Researcher: The target is the conjugal transfer protein TraB from Streptomyces, or possibly one domain of it: MTEIALTSDQNNYRAVQRKLHIFTQAMDAASSELSVVVRRMYQHAKTVSATADQLGDADGDEKYVDLTNLVAQALTEAAVATARTRNAAMEAAEASKAARESHRNKYAALDDVRTTRTTKTPKPGFWAY

The starting binder is a nanobody: QVQLQESGGGLVQAGGSLRLSCAASGSTSSIKTMGWYRQAPGKEREFVAGIFSTGRAEYADSVKGRFTISRDNAKNTVYLQMNSLKPEDTAVYYCAVSKDFAGIFLPPPADDYLYWGQGTQVTVSS

Computed backbone of the complex, before any changes:
Amino acid sequence: MTEIALTSDQNNYRAVQRKLHIFTQAMDAASSELSVVVRRMYQHAKTVSATADQLGDADGDEKYVDLTNLVAQALTEAAVATARTRNAAMEAAEASKAARESHRNKYAALDDVRTTRTTKTPKPGFWAY
Amino acid sequence: QVQLQESGGGLVQAGGSLRLSCAASGSTSSIKTMGWYRQAPGKEREFVAGIFSTGRAEYADSVKGRFTISRDNAKNTVYLQMNSLKPEDTAVYYCAVSKDFAGIFLPPPADDYLYWGQGTQVTVSS
């Protein structure tokens, strides 16, 4: 009963630690990938805005200049939305990391073989053997 | 060349309000976006709010619902109405403008079309 309960608690502790670690890593990876997408969208918005300026300078049709500027604005709005998702992934990684630390601080004794041995084995002098 | 003049900062108690203004002068005909960043001591400068010449606005999540950005295109002036202020809003607030649509909304690269004001201190006491 006590032996089985401690073994089950040890497995549950390790499973939670692993899941929180995996979630932290996944969110950090997602944040890094989203940062690349944000930068690419920013560069596209700059290119499109420069195209609009070139069209205006060449006396291009004002309707095309306006449409080109609207594309640049839309790309910028998409980059901002993607950056918000990146920030949410960063916050999720921080929260999962904090949860993992809190879980370790509260339950780390369940993973400690010495605690199990101290509960069931003779006084400390016998360990030296 | 664009010159920016901020005003409206100061000391206010938590829950209070302030209104920041930033007037742009110089070569202003090509300004596409205007906005605000802030920097607390020991922290990186962070985006607060930005607005397109069309009036569409974007906000950092930490200020959404409390801050309102607006602009007067005729005066080339951007405003930031800050309500329900908290001690964590304490920072130097910088006006930023850009001659492209993306320049003020993302972490700043070195960018020749991005212009900064001198900053105005906002202090929120508890």

Where does it sit?

Modeller: On a helical surface. One stretch of the target contributes Tyr42, Lys46, Ser49, Asp53 and Asp57, and another Asn69, Ala72, Gln73, Thr76, Glu77, Val80 and Arg84. Numbering runs sequentially along each chain, not by an antibody scheme. Every structure and change in binding here is a computational prediction rather than an observation. Each mutant is made from the current lead, initially the starting nanobody, and compared with it.

Researcher: What does Thr54→Phe + Tyr59→Phe do in the nanobody's CDR2 loop?

Modeller: It comes out about level in the prediction, so the lead stays. Thr54 only grazes target Gln73, whereas the phenyl ring lies against Asn69, Leu70 and Gln73, extra contact that brings no evident gain. Position 59 hydrogen-bonds to target Arg84 through its backbone, so the bond survives removal of the tyrosine hydroxyl.

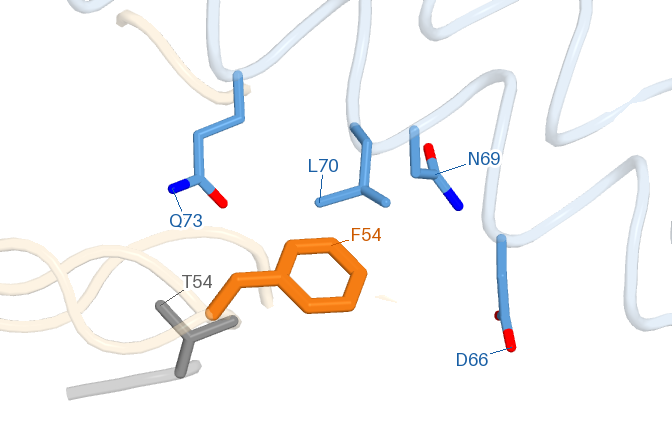
Thr54→Phe beside target Asn69, Leu70 and Gln73, with the old side chain gray, the new one orange and target residues blue. Dashes in these pictures mark polar contacts in a single prediction; the text goes by what most predictions agree on, which may be fewer bonds.

Researcher: And Leu106→Met + Asp111→Phe, in CDR3?

Modeller: The prediction again finds little difference. Methionine keeps leucine's contacts with target Val38 and Tyr42 but loses Ala79. Phe111 gives up aspartate's hydrogen bond to target Tyr42 and salt bridge with Lys46, while nanobody Asp100 now rests against that lysine. Those polar bonds may be worth little, perhaps because water competes for them.

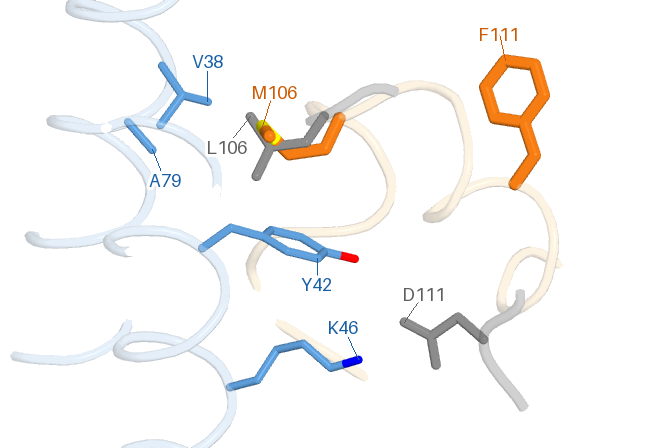
Leu106→Met + Asp111→Phe, with target Val38, Tyr42, Lys46 and Ala79.

Researcher: How does Phe52→Ile + Phe101→Tyr fare, in CDR2 and CDR3?

Modeller: It comes out behind in the prediction. In the lead, Phe52 lies across target Gln73, Thr76 and Glu77, while Phe101 contacts Asn69, Ala72 and Gln73 and makes a backbone hydrogen bond to Thr76. The mutant has no reliable placement. Branched isoleucine may be a poor substitute for a flat ring, but this pair alone cannot assign the blame.

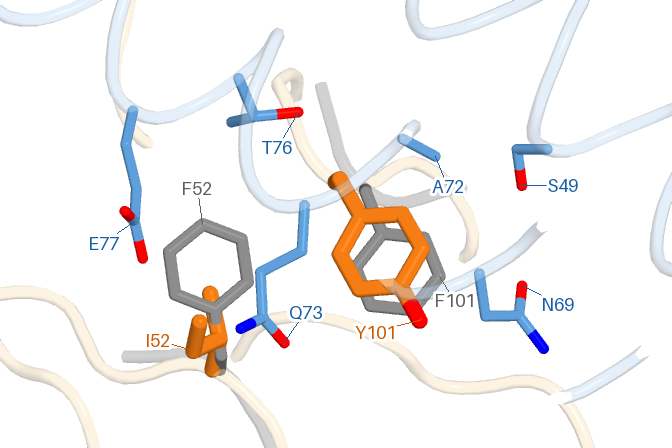
Phe52→Ile + Phe101→Tyr, with target Asn69, Ala72, Gln73, Thr76 and Glu77.

Researcher: What about Asp100→Asn + Asp111→His, both in CDR3?

Modeller: The predicted result is roughly a tie. Two negative charges disappear near target Lys46, which Asp100 only brushes and Asp111 pairs with. The mutant's position on the target is uncertain, so contacts cannot explain the result.

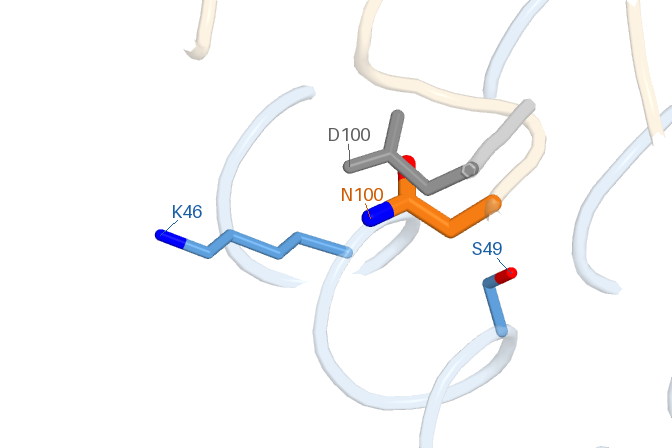
Asp100→Asn near target Lys46 and Ser49.

Researcher: And Phe52→Leu + Phe101→Met?

Modeller: That mutant falls behind in the prediction, without a trustworthy binding arrangement. Both replacements are hydrophobic, but neither has the flat face that the original rings offer around target Gln73. Greasiness alone seems insufficient at one or both positions.

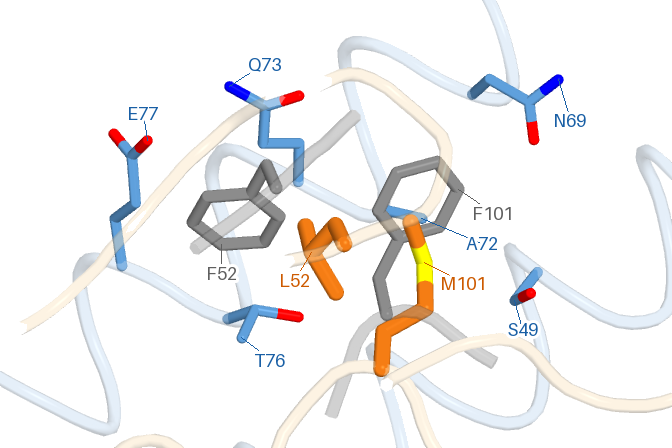
Phe52→Leu + Phe101→Met, with target Asn69, Ala72, Gln73, Thr76 and Glu77.

Researcher: What happens with Arg56→Asn in CDR2, as Arg56→Asn + Phe101→Tyr?

Modeller: It holds even with the lead in the prediction. Asn56 replaces arginine's salt bridge to target Glu77 with a neutral hydrogen bond. Tyr101 still contacts target Asn69, Ala72 and Gln73, though the backbone bond to Thr76 goes. Tyrosine seems tolerable here, which points toward position 52 as the trouble in Phe52→Ile + Phe101→Tyr.

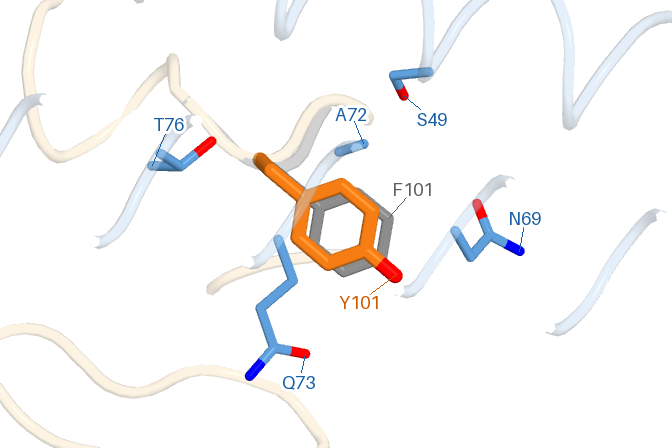
Phe101→Tyr among target Asn69, Ala72, Gln73 and Thr76.

Researcher: How about Glu58→Asp + Leu106→Val, in CDR2 and CDR3?

Modeller: Neither design comes out clearly ahead in the prediction. Glu58 normally touches target Val80 and forms a salt bridge with Arg84, while Leu106 meets Val38, Tyr42 and Ala79. Both replacements keep the chemistry with a shorter reach, but the modelled arrangement is too uncertain to say which contacts survive.

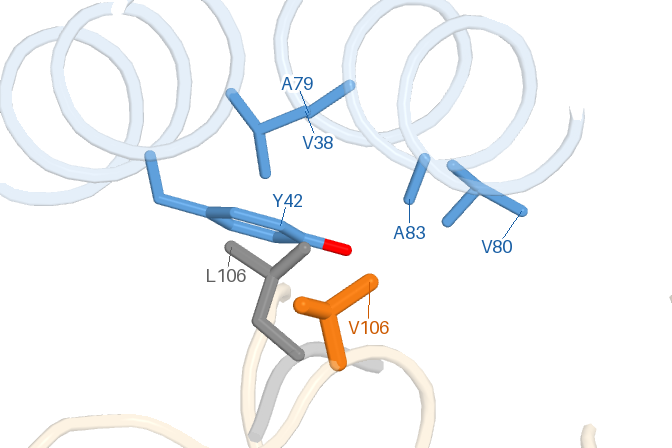
Leu106→Val near target Val38, Tyr42 and Ala79.

Researcher: And Phe52→Leu + Ala102→Gly?

Modeller: In the prediction it comes out behind, with no dependable placement. Glycine removes the methyl group that touches target Tyr42 and may loosen CDR3. Still, the loss of the Phe52 ring is what this mutant shares with the earlier setbacks.

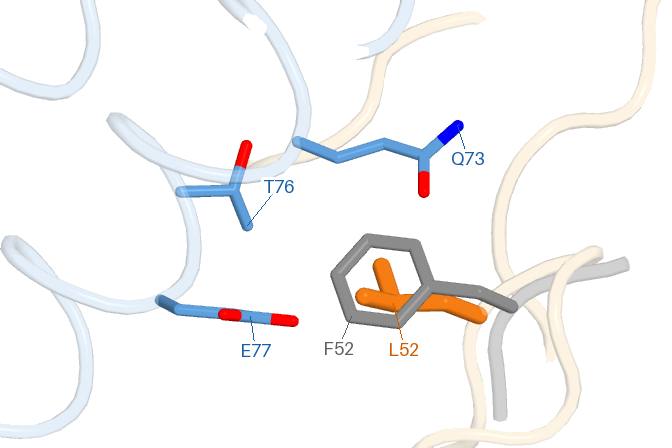
Phe52→Leu beside target Gln73, Thr76 and Glu77.

Researcher: What does Phe52→Asn + Phe101→Tyr give?

Modeller: A mutant that trails the lead in the prediction. Asparagine could in principle hydrogen-bond to target Gln73, Thr76 or Glu77, but no convincing arrangement emerges. Polar residues also expose carbon atoms, and a broad ring may cover those better than a small amide can.

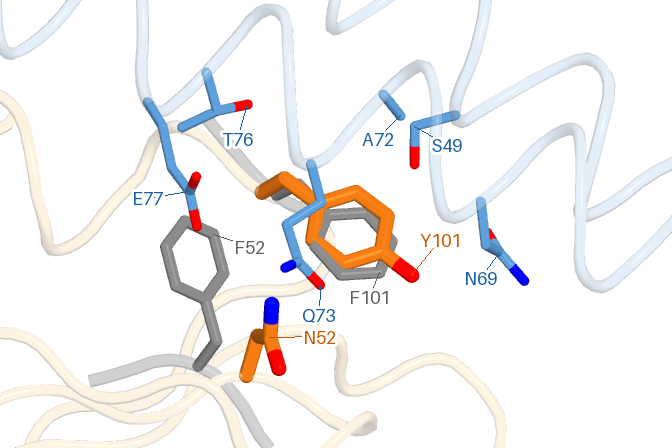
Phe52→Asn + Phe101→Tyr, with target Asn69, Ala72, Gln73, Thr76 and Glu77.

Researcher: And Phe101→Tyr + Asp111→Glu?

Modeller: The prediction puts it about level. Tyr101 rests on target Ala72, Gln73 and Thr76. Glu111 keeps the negative charge yet finds no lasting partner, and nanobody Leu106 loses target Ala79. Once more, the bonds made by Asp111 look dispensable.

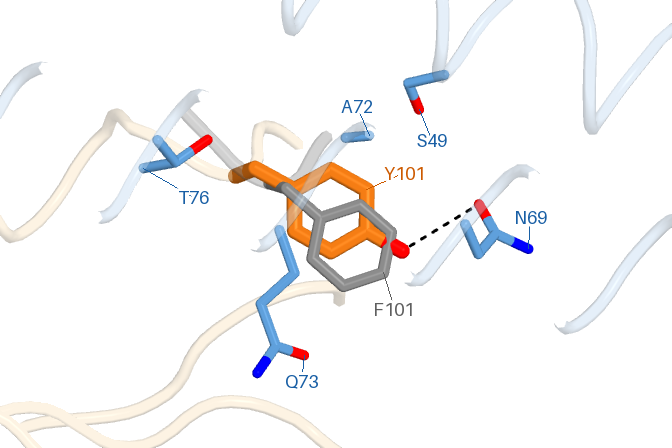
Phe101→Tyr beside target Ala72, Gln73 and Thr76.

Researcher: What about Lys32→Tyr + Phe52→Leu, in CDR1 and CDR2?

Modeller: It comes out behind in the prediction and cannot be placed with confidence. Tyrosine lacks the charge for Lys32's salt bridge with target Asp53. Since Phe52 is lost too, the cost of changing the lysine is unknown. The starting nanobody is still the current lead.

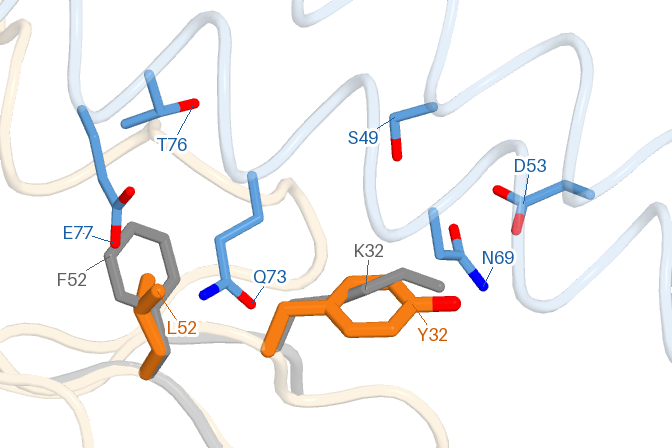
Lys32→Tyr + Phe52→Leu laid onto the earlier design's pose, with target Asp53, Gln73, Thr76 and Glu77.

Researcher: How does Ser30→Arg + Asp111→Met fare, in CDR1 and CDR3?

Modeller: This mutant comes out ahead in the prediction and becomes the current lead. Ser30 has no stable contact, but the long, positive arginine lies against target Asp53 and forms a salt bridge with Asp57. Nanobody Lys32 gains a hydrogen bond to target Asn69. Met111 drops aspartate's bonds, and Leu106 slips off target Ala79. Other replacements of Asp111 appear in level mutants, so arginine reaching the acidic patch is the likelier cause, though it is not tested alone.

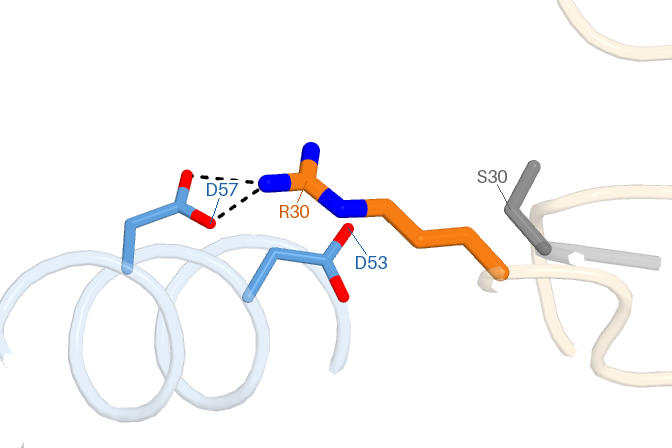
Ser30→Arg beside target Asp53 and Asp57.

Researcher: From that lead, what does Phe101→Asn + Ala102→Thr do in CDR3?

Modeller: The prediction puts it far ahead, and both mutations carry forward. Phe101 lies against target Ser49, Asn69, Ala72 and Gln73. Asn101 keeps the Ala72 contact, hydrogen-bonds to Ser49 and Asn69, and makes backbone hydrogen bonds with Ser49 and Thr76. An amide can both donate and accept hydrogen bonds, which plausibly suits this polar spot between the helices.

Thr102 extends alanine's contact with target Tyr42 to Ala45, Lys46 and Thr76. Nanobody Lys32 also gains hydrogen bonds to target Ser49, including its backbone. Either mutation could contribute.

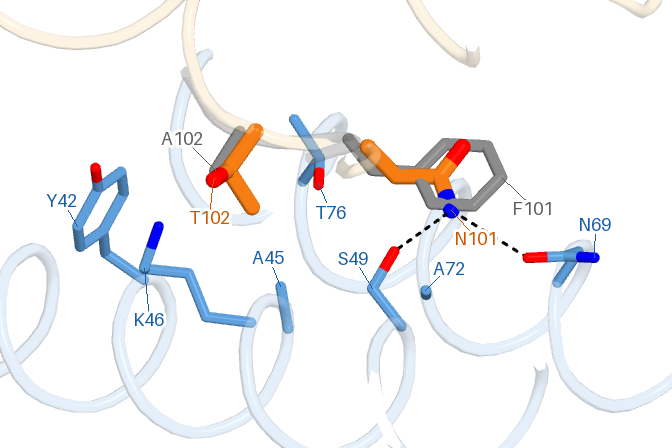
Phe101→Asn + Ala102→Thr, with target Tyr42, Ala45, Lys46, Ser49, Asn69, Ala72 and Thr76.

Researcher: And Thr102→Ala + Leu106→Gln, in the same loop?

Modeller: It comes out ahead in the prediction and takes over as the current lead. Restored to alanine, position 102 touches only target Lys46. Leu106 contacts target Tyr42, Ala79 and Val80 in the previous lead, whereas glutamine keeps Tyr42 and hydrogen-bonds to Lys46. Its carbon stem and polar tip may suit that mixed surface. Nanobody Lys32 loses its bond to the side chain of target Ser49. Threonine proves unnecessary here, which suggests that Asn101 supplies much of the preceding gain.

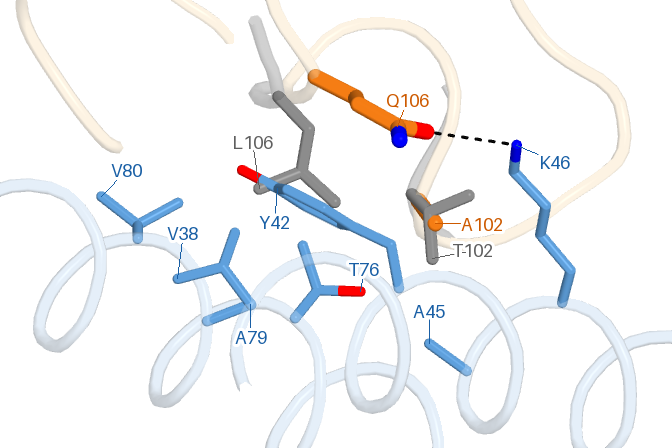
Thr102→Ala + Leu106→Gln, with target Tyr42, Lys46, Ala79 and Val80.

Researcher: What about Arg30→Gln + Asp100→Tyr, in CDR1 and CDR3?

Modeller: That leaves the mutant far behind in the prediction. Arg30 has salt bridges with target Asp53 and Asp57 in the lead, while neutral Gln30 merely skims Asp57. Tyr100 presses against target Lys46 and Ser49, which aspartate hardly reaches. Nanobody Lys32 loses its hydrogen bonds to target Asn69 and the Ser49 backbone, and Asn101 loses its backbone bond to Thr76. The missing charge, the added bulk or both may unsettle this network.

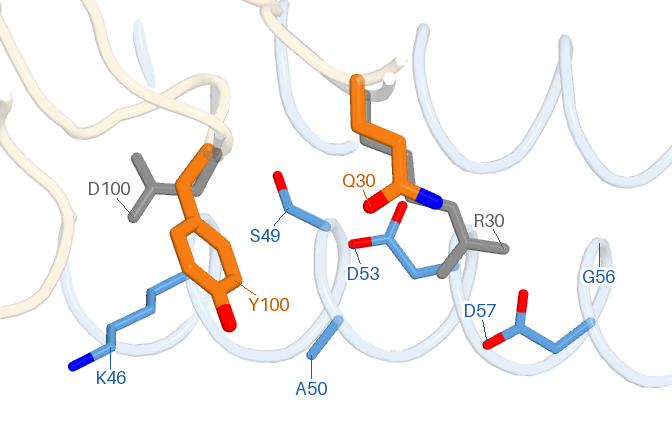
Arg30→Gln + Asp100→Tyr, with target Lys46, Ser49, Asp53 and Asp57.

Researcher: And Phe52→His + Thr54→Asp, both in CDR2?

Modeller: It also comes out far behind in the prediction, with no credible placement. Histidine is a smaller, more polar ring than phenylalanine. In the current lead, Thr54 touches and hydrogen-bonds to target Gln73, and aspartate would bring negative charge toward a helix that carries Glu77. Either could hurt, so this does not settle whether histidine alone is tolerated.

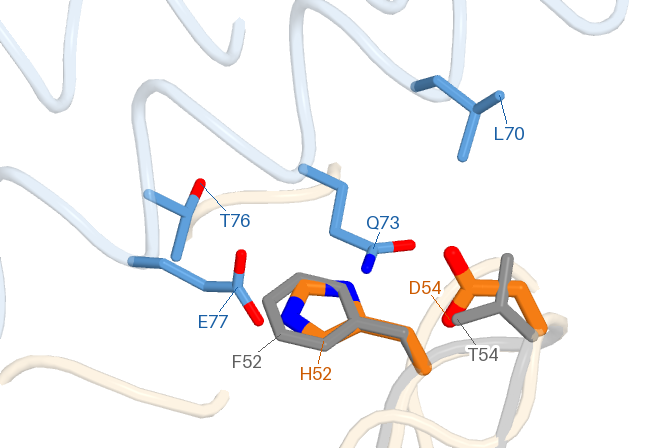
Phe52→His + Thr54→Asp laid onto the earlier design's pose, with target Leu70, Gln73, Thr76 and Glu77.

Researcher: How does Arg30→Tyr + Gln106→Ile compare?

Modeller: The prediction places it behind the lead. Tyr30 still contacts target Asp53 and hydrogen-bonds to Asp57, but cannot form salt bridges. Ile106 stays against target Tyr42 without glutamine's bond to Lys46, and nanobody Thr54 loses its packing against target Gln73. Both mutations keep some contact while giving up a charged or polar pairing, and either may explain the decline.

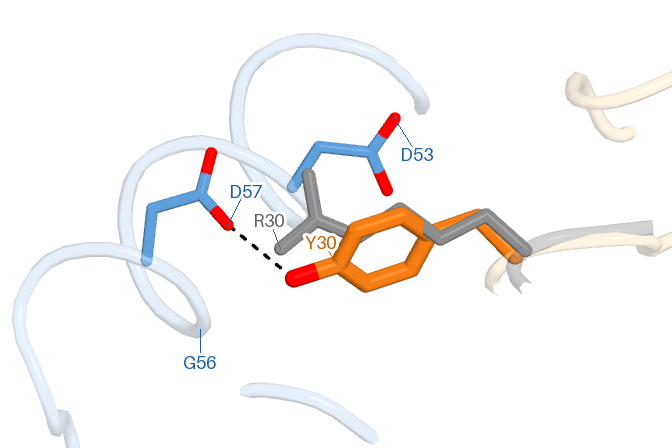
Arg30→Tyr beside target Asp53 and Asp57.

Researcher: And Lys99→Arg + Tyr113→Phe, in CDR3?

Modeller: They come out about even with the lead in the prediction and are not kept. Lysine and arginine alike only graze target Asp53. Phe113 loses tyrosine's contact with target Lys46 at no apparent cost, so both positions look peripheral.

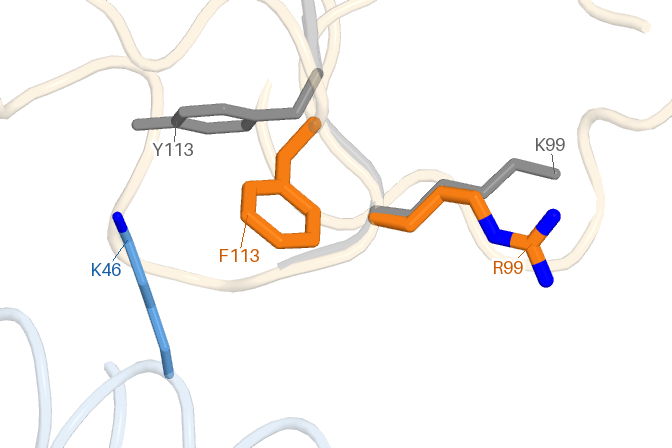
Lys99→Arg + Tyr113→Phe, with target Lys46.

Researcher: Which design is best overall?

Modeller: The one carrying Ser30→Arg + Phe101→Asn + Leu106→Gln + Asp111→Met. It comes out far ahead of the start in the prediction, with moderate confidence in the modelled interface. Its sequence is: QVQLQESGGGLVQAGGSLRLSCAASGSTSRIKTMGWYRQAPGKEREFVAGIFSTGRAEYADSVKGRFTISRDNAKNTVYLQMNSLKPEDTAVYYCAVSKDNAGIFQPPPAMDYLYWGQGTQVTVSS

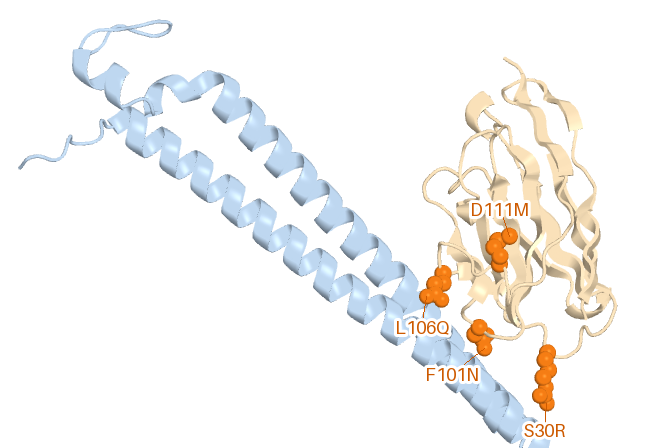
The whole final complex, with the target pale blue, the nanobody pale orange and side chains that differ from the start as orange spheres.

Researcher: What does this target want from a binder?

Modeller: The predictions favor positive side chains at nanobody positions 30 and 32, with arginine reaching target Asp53 and Asp57, and lysine linking Asp53, Ser49 and Asn69. In CDR3 they favor a small amide at 101, bonded to target Ser49, Asn69 and Thr76, and glutamine at 106, between Tyr42 and Lys46. They consistently favor phenylalanine at 52, across target Gln73, Thr76 and Glu77. Nanobody Phe105 on target Thr76 and Val80, and Glu58 and Asp61 paired with Arg84, round out the modelled interface, although their importance is not established.

Positions 99, 111 and 113 look permissive. The predictions argue against replacing Phe52 or removing the charge at 30, and suggest caution with bulk at 100 or an acid at 54. Because the mutations come in pairs, each of these preferences remains an inference.